Side-chain choices in a minibinder for thymidylate kinase

The target is a metazoan thymidylate kinase: MTSMTTSFIRMVHTCRGAFICLEGCDRAGKSTQSKLLVDYIRSLGSSVEQMRFPDRSTAIGKCIDSYLTNKTDLDDHAIHLLFSANRWEAVPTIKNLLNNGTTIVTDRYAYSGVAFTAAKEGFTLEWCKNPDRGLPSPDLVIYLDVSSIKTSERSDYGQERYENNDFQNKVSARYLELKASDWKVIDASKSIEEIHEDIKQAVLKVQERVTDKREPIHKLWVD

The starting minibinder is: DELERRNRRIYRELRRARARRAELIAAGADGEDLDELDDLGFYIAFLRQEARMGEAELARRRAQ

In silico complex, binder last:
């Protein structure tokens, strides 16, 4: 067997990468855990790409950034659709990376977009989900749950972190309505090391499943 | 009244959230604070919608 034949055999048997999504609020350590996970996957010799939503580098992303930084204002329905469009414009990249064997670790995805809009008055969960139906579905959603983290009643959370408990509760309730069997809920009150270990175990399982069962890229929120 | 008190609380929270965001930006907050900046952006957007609803209701009451 020549080197060209061996390369052809490897190419025919290449399995797609896993699509992994991290969700949760900033005090859950999501950004830290995302970085640790990416470094871990690289240490195994696997191809990995980190993504983040919203992607503020695109034309749509710049509109989103202007809105989030108070430079412009937009109707709440309009901005929700722009968040969804920002995810849709990434679909060719997501599919290409996964089909070439690259694992994707994304910091936020459709779940954040739905949860934050549905926390606003006058929005139903189903309306919020509709623009995202048919997106590439993650193989694993890691949800960092802060519900057991002791919350200070003192102003140092109000001083340096302006997270309103009412807002947090509304967003968390919307996340709970989105929770599905492909979610791994992790208690964010655990140490960084313990959370990272739980994430690694969940990722190893999903990578084996995707490889062994040759699963297609599934579509989000379709029957 | 109750609506006016609620609006004052919303504007107080907006000032605090915007001040925190400006503080992070001015300090040259490195890329490791991006999660907090995003969450502040979402929180500010939520509060702006609450404020717009409150102002619209106050305007309706004053037009009567």
């Amino acid at each position: 067997m020549t080197s060209m034949t061996t390369s052809f055999i490897r190419m025919v048997h290449t399995c797609r990468g896993a699509f992994i999504c991290l969700e949760g609020c900033d005090r859950a350590g999501k950004s830290t855990q995302s970085k640790l996970l990416v470094d871990y996957i690289r240490s195994l010799g696997s191809s990995v790409e980190q993504m983040r939503f919203p992607d503020r580098s695109t034309a749509i992303g710049k509109c989103i950034d202007s809105y989030l930084t108070n430079k412009t204002d937009l109707d709440d329905h309009a901005i929700h659709l722009l968040f969804s469009a920002n995810r849709w414009e990434a679909v060719p990249t997501i599919k290409n990376l996964l089909n070439n064997g690259t694992t994707i670790v994304t910091d936020r995805y459709a779940y954040s977009g739905v949860a934050f809009t549905a926390a606003k008055e006058g929005f139903t969960l189903e309306w919020c989900k509709n623009p995202d139906r048919g997106l590439p579905s993650p193989d694993l959603v890691i949800y960092l749950d802060v519900s057991s983290i002791k919350t200070s009643e003192r102003s140092d959370y109000g001083q340096e972190r302006y997270e309103n408990n009412d807002f947090q509760n509304k967003v968390s309730a919307r996340y709970l309505e989105l929770k599905a069997s492909d979610w791994k809920v992790i208690d964010a009150s655990k140490s960084i090391e313990e959370i990272h270990e739980d994430i690694k175990q969940a990722v190893l399982k999903v990578q084996e499943r995707v490889t062994d069962k040759r699963e297609p890229i599934h579509k989000l929120w379709v029957d | 009244d109750e609506l006016e008190r609620r609006n004052r609380r919303i504007y107080r929270e907006l000032r605090r959230a915007r001040a925190r965001r400006a503080e992070l930006i001015a300090a040259g907050a490195d890329g490791e604070d991006l999660d907090e900046l995003d969450d502040l952006g979402f929180y500010i957007a939520f509060l702006r919608q609450e404020a717009r609803m409150g102002e619209a209701e106050l305007a309706r009451r004053r037009a009567q």

All structures and binding effects here are inferred by computation, not measured.

Step 1 is D35A/Y43R, which is predicted to be harmless. On the binder's second helix, A35 stays against target D26 but gives up a salt bridge to target K30, along with an awkward approach to the like-charged target D107. R43 keeps the tyrosine's contact with target F167 but not with target N164. The loss and the relief at position 35 may cancel, though the pair cannot be separated. The start remains the best design so far.

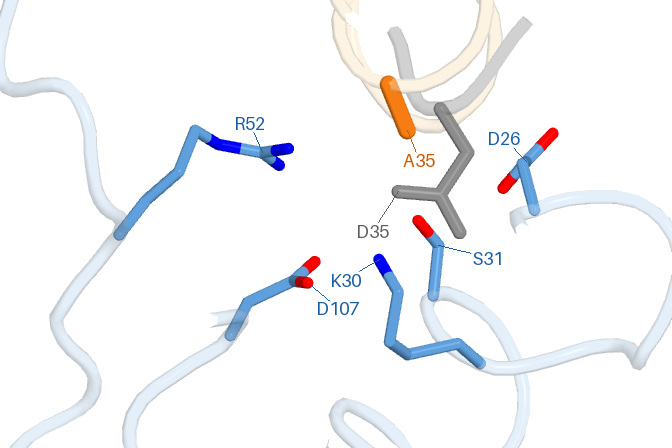
D35A near target D26, K30 and D107, with the old side chain gray, the new one orange and target residues blue. The close-ups each come from a single predicted structure, whose polar contacts are dashed; only those that persist from model to model count as bonds in the text.

Step 2, R16Y, makes no real difference to predicted binding. R16, on the first helix, lies against target Y162 and hydrogen bonds to it through its own backbone, whereas the tyrosine finds no lasting partner. That contact seems dispensable. The mutation is not kept.

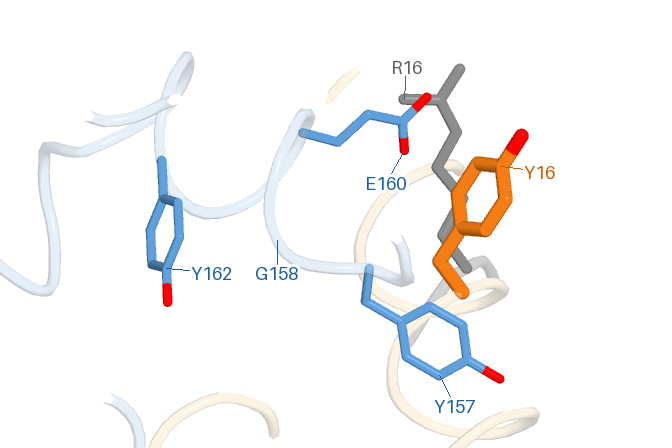
R16Y with target Y157, E160 and Y162.

Step 3 tries D35Y/F46L, and the prediction is that it is harmful. Y35 loses the salt bridge to target K30 and spreads across target D26, S31, R52 and D107. Further along the second helix, L46 still meets target F167 but trades target K170 for A119 and K120. Since step 1 loses the same salt bridge at no net cost, the bulk at 35 or the missing ring at 46 is the likelier cause. Both are dropped.

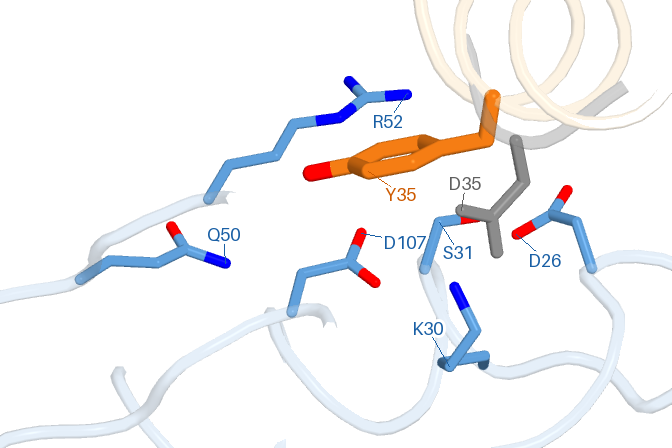
D35Y among target D26, K30, S31, R52 and D107.

In step 4, R16F is predicted to be harmless. The phenylalanine only grazes target R161 and Y162, and the backbone hydrogen bond is gone. As with tyrosine, loosening the hold on target Y162 seems to matter little, and the starting design stays.

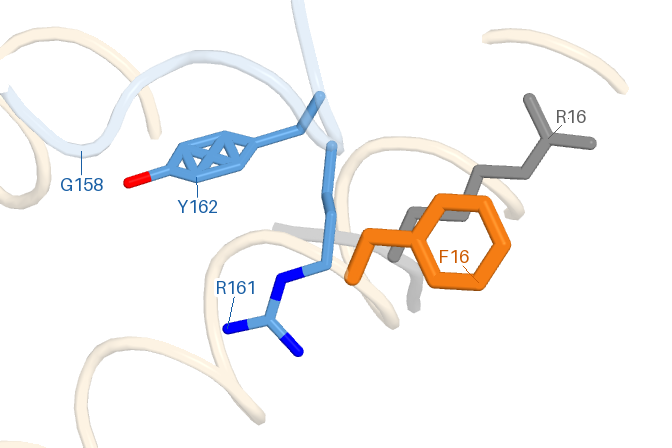
R16F beside target R161 and Y162.

Step 5, Q49F, is predicted to be very helpful. Toward the far end of the second helix, Q49 hydrogen bonds to target D76 and the backbone of target E121 while resting on target K120. F49 makes neither bond and lies against target D76 and K120. A ring can cover the carbon portion of a lysine without the cost of pulling a polar group out of water, which may explain the gain. Elsewhere, binder D38 gains a salt bridge to target R108, and binder D35 loses its own to target K30. This becomes the best design so far.

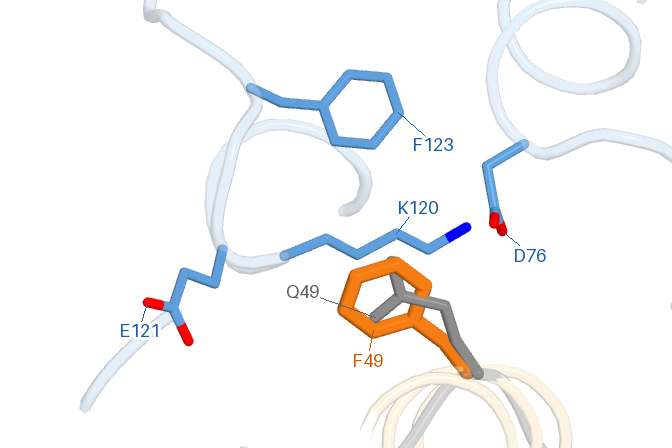
Q49F with target D76, K120, E121 and F123.

Step 6 adds D38Y, with a harmful predicted effect. D38, early in the second helix, forms salt bridges with target R52, R56 and R108. Tyrosine still touches target R52 and R56 but cannot balance their charge. This basic cluster appears to want a carboxylate, even with target D26 close by, so D38 stays.

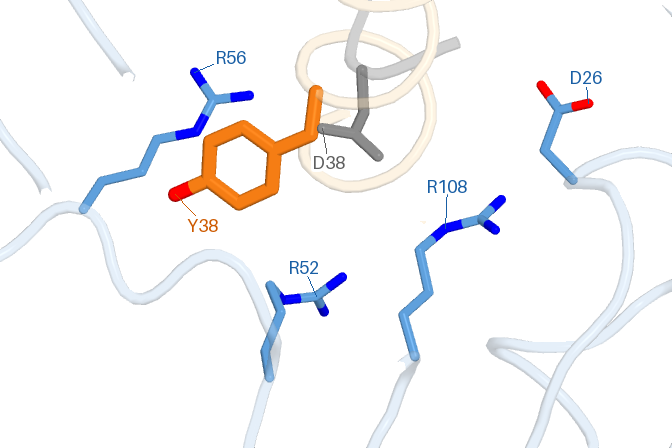
D38Y among target D26, R52, R56 and R108.

Step 7 is E50L/R52Q, a pair computed to be harmful. Binder R52, late in the second helix, forms salt bridges with target D73 and D76, while glutamine manages only a hydrogen bond to target D73. Position 50 is marginal either way, brushing target K170 as glutamate and target E163 as leucine. The lost positive charge is the more plausible cause, though it is not tested alone. Neither mutation is kept.

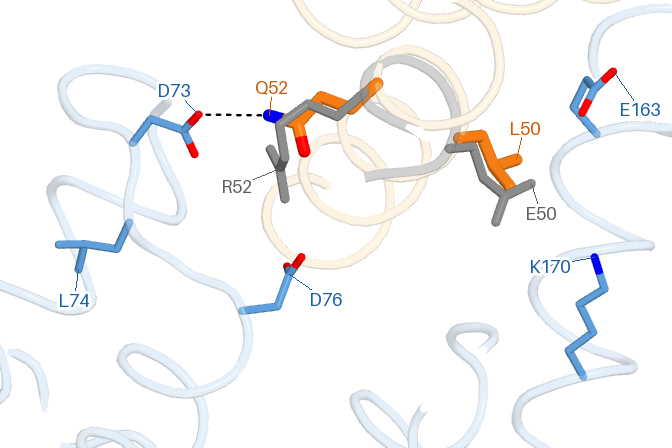
E50L/R52Q with target D73, D76, E163 and K170.

For step 8, I44V/F49H, the predicted effect is harmful. Shortening I44, midway along the second helix, removes only a faint touch on target N70. H49 restores the hydrogen bonds that glutamine makes to target D76 and E121, and also lies against target K120 and F123. Extra polar contacts thus do not guarantee a better design. The result fits a preference for a nonpolar ring at 49, although V44 may contribute, and the pair is set aside.

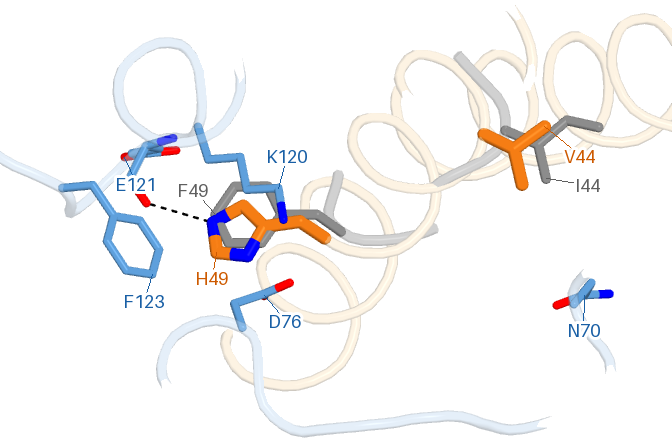
I44V/F49H with target N70, D76, K120, E121 and F123.

Step 9, D35E/D39A, comes out as harmless in the prediction. The longer E35 swaps a hydrogen bond to target S31 for bonds to the backbone of target G29 and K30. A helical turn away, A39 still touches target D26 but loses the aspartate's hydrogen bond to that residue's backbone and its salt bridge to target R108. Both mutations also take negative charge away from target D26, so D39 may cost about as much in repulsion as it earns in bonds. The best design so far still carries only Q49F.

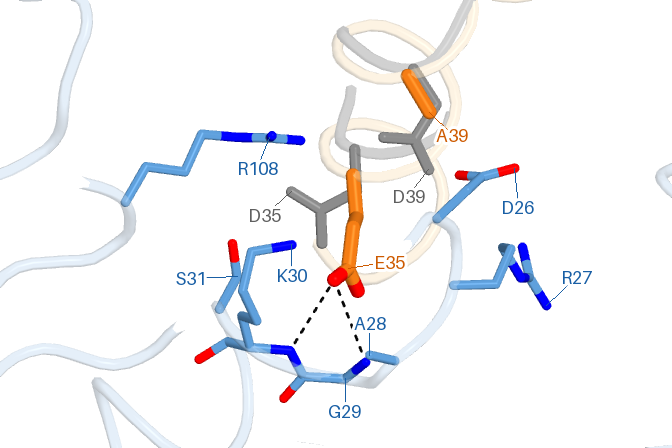
D35E/D39A near target D26, G29, K30, S31 and R108.

Step 10 combines A45H/F49H and is predicted to be very harmful. H45, on the second helix, keeps the alanine's contact with target Y67 and adds a hydrogen bond to it, while H49 again bonds to target D76 and E121. As in step 8, binder D38 loses its salt bridge to target R108, and here binder E50 also ends up near the like-charged target E121. The larger penalty suggests that histidine fits poorly at 45, at least alongside H49. Both mutations are discarded.

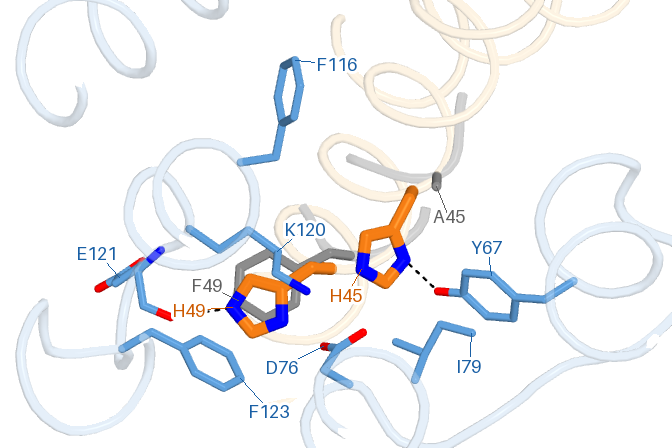
A45H/F49H with target Y67, D76, K120 and E121.

In step 11, I44H is expected to be harmful. Histidine settles against target N70, which isoleucine hardly reaches, so the local contacts do not explain the result. Further off, binder D38 loses its salt bridge to target R108 and binder D35 switches from target S31 to K30, hinting at a shift in how the helix sits. I44 stays.

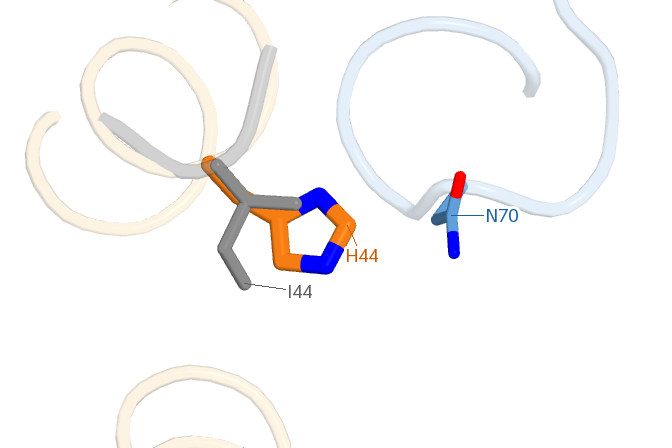
I44H next to target N70.

Step 12 is A17I, and it is modelled as harmful. A17, on the first helix, just brushes target Y162, and the larger isoleucine has no stable target contact at all. Binder R21 loses a hydrogen bond to the backbone of target T69, and the bridge from binder D38 to target R108 goes too. A branched side chain may disturb the helix or its placement, but the cause is uncertain. The alanine is retained.

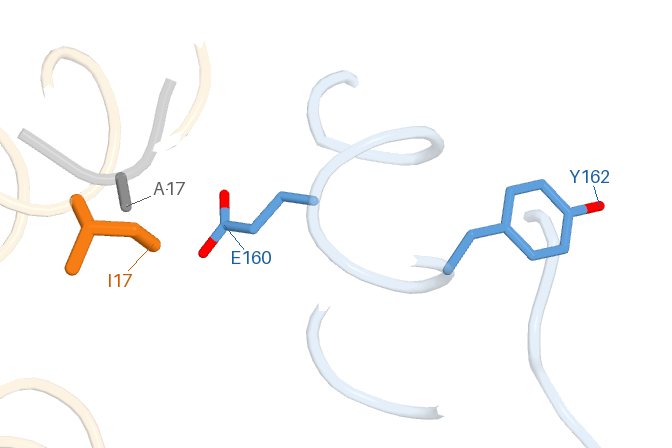
A17I with target E160 and Y162.

Step 13, E13N/D39F, is predicted to be helpful. On the first helix, N13 makes the same hydrogen bond to the backbone of target E163 as glutamate does. F39 gives up the aspartate's polar bonds and its repulsion with target D26, and nestles among target D26, F116, N164, F167 and Q168. Alanine at 39 also removes the charge, yet step 9 shows no gain, so filling this partly aromatic pocket probably matters, though N13 cannot be ruled out. Both mutations join Q49F in the best design so far.

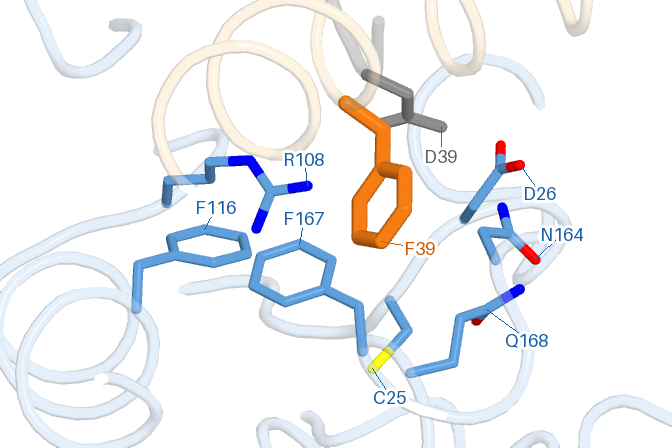
D39F among target D26, R108, F116, N164, F167 and Q168.

Step 14 brings L37V/A45S, with a helpful predicted effect. S45 stays against target Y67 and adds hydrogen bonds to target Y67 and K120. V37, early in the second helix, lightly touches target R56, where leucine has no steady partner. Histidine at 45 also bonds to target Y67, so serine's appeal may be that it supplies a polar group in very little space. The credit belongs to the pair, and both are carried forward.

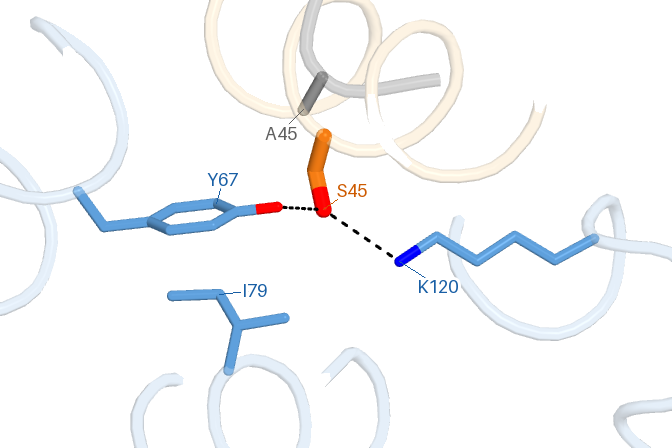
A45S with target Y67, I79 and K120.

Step 15 is Y43M/R52Y, computed to be very harmful. Before the change, Y43 rests on target N164 and F167, and binder R52 forms a salt bridge with target D76. The variant cannot be placed reliably on the target, so there are no new contacts to read. Position 43 accepts arginine in step 1, while both pairs that remove binder R52 do badly, which points tentatively to the lost charge. The best design so far is unchanged.

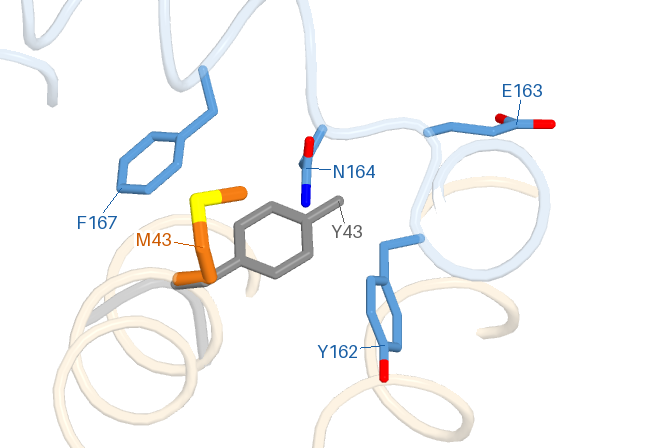
Y43M near target N164 and F167, with the variant laid onto the earlier design's pose.

In step 16, L40V/F42I is predicted to be very harmful. Neither leucine nor valine at 40 holds a target contact. F42, in the middle of the second helix, sits among target P54, F83, S112 and F116. Isoleucine keeps target F83 and F116 and picks up F167 but no longer reaches P54 or S112, and binder F39 slips away from target N164. Poorer filling of this pocket is a likely cause, though two beta-branched residues could also weaken the helix. The pair is rejected.

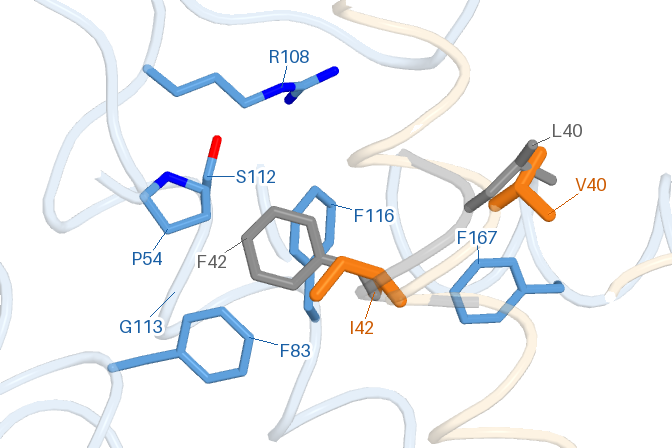
L40V/F42I with target P54, F83, S112, F116 and F167.

The best design overall is the one from step 14, carrying E13N/L37V/D39F/A45S/Q49F. It ranks far above the start, and its interface is predicted with confidence.

Its sequence is: DELERRNRRIYRNLRRARARRAELIAAGADGEDLDEVDFLGFYISFLRFEARMGEAELARRRAQ

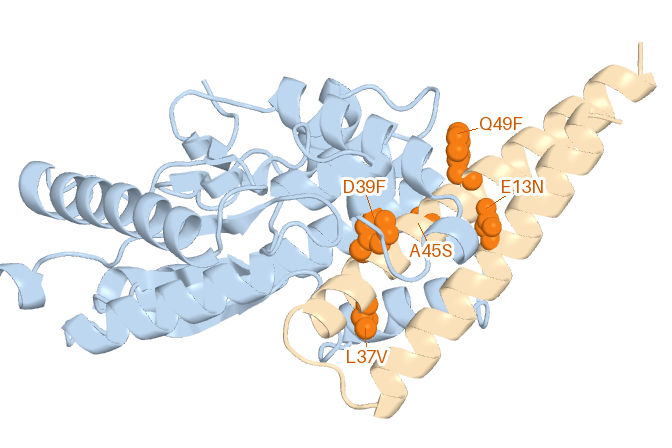
The whole final complex, with the target pale blue, the binder pale orange and side chains that differ from the start as orange spheres.

Against this target, the predictions favor a binder whose second helix presents a row of aromatic side chains. The clearest case is F49, against target D76 and K120, where phenylalanine does better than the hydrogen-bonding alternatives tried. F39 near target F116 and F167, F42 near target P54 and F83, and F46 near target A119 and F167 are supported too, though only by paired mutations. Matching charges flank these rings, with an acid at binder position 38 facing the target's arginines and an arginine at binder position 52 facing target D76. Position 45 seems to suit a small residue, with serine able to bond to target Y67 and K120.

Binder position 16 tolerates aromatic replacements, and position 35 accepts alanine or glutamate in the pairs tried. The predictions argue against tyrosine at 38, histidine at 44 and isoleucine at 17. With less certainty, they also disfavor bulky rings at 35 and 45, aliphatic replacements for F42 and F46, and losing the positive charge at 52.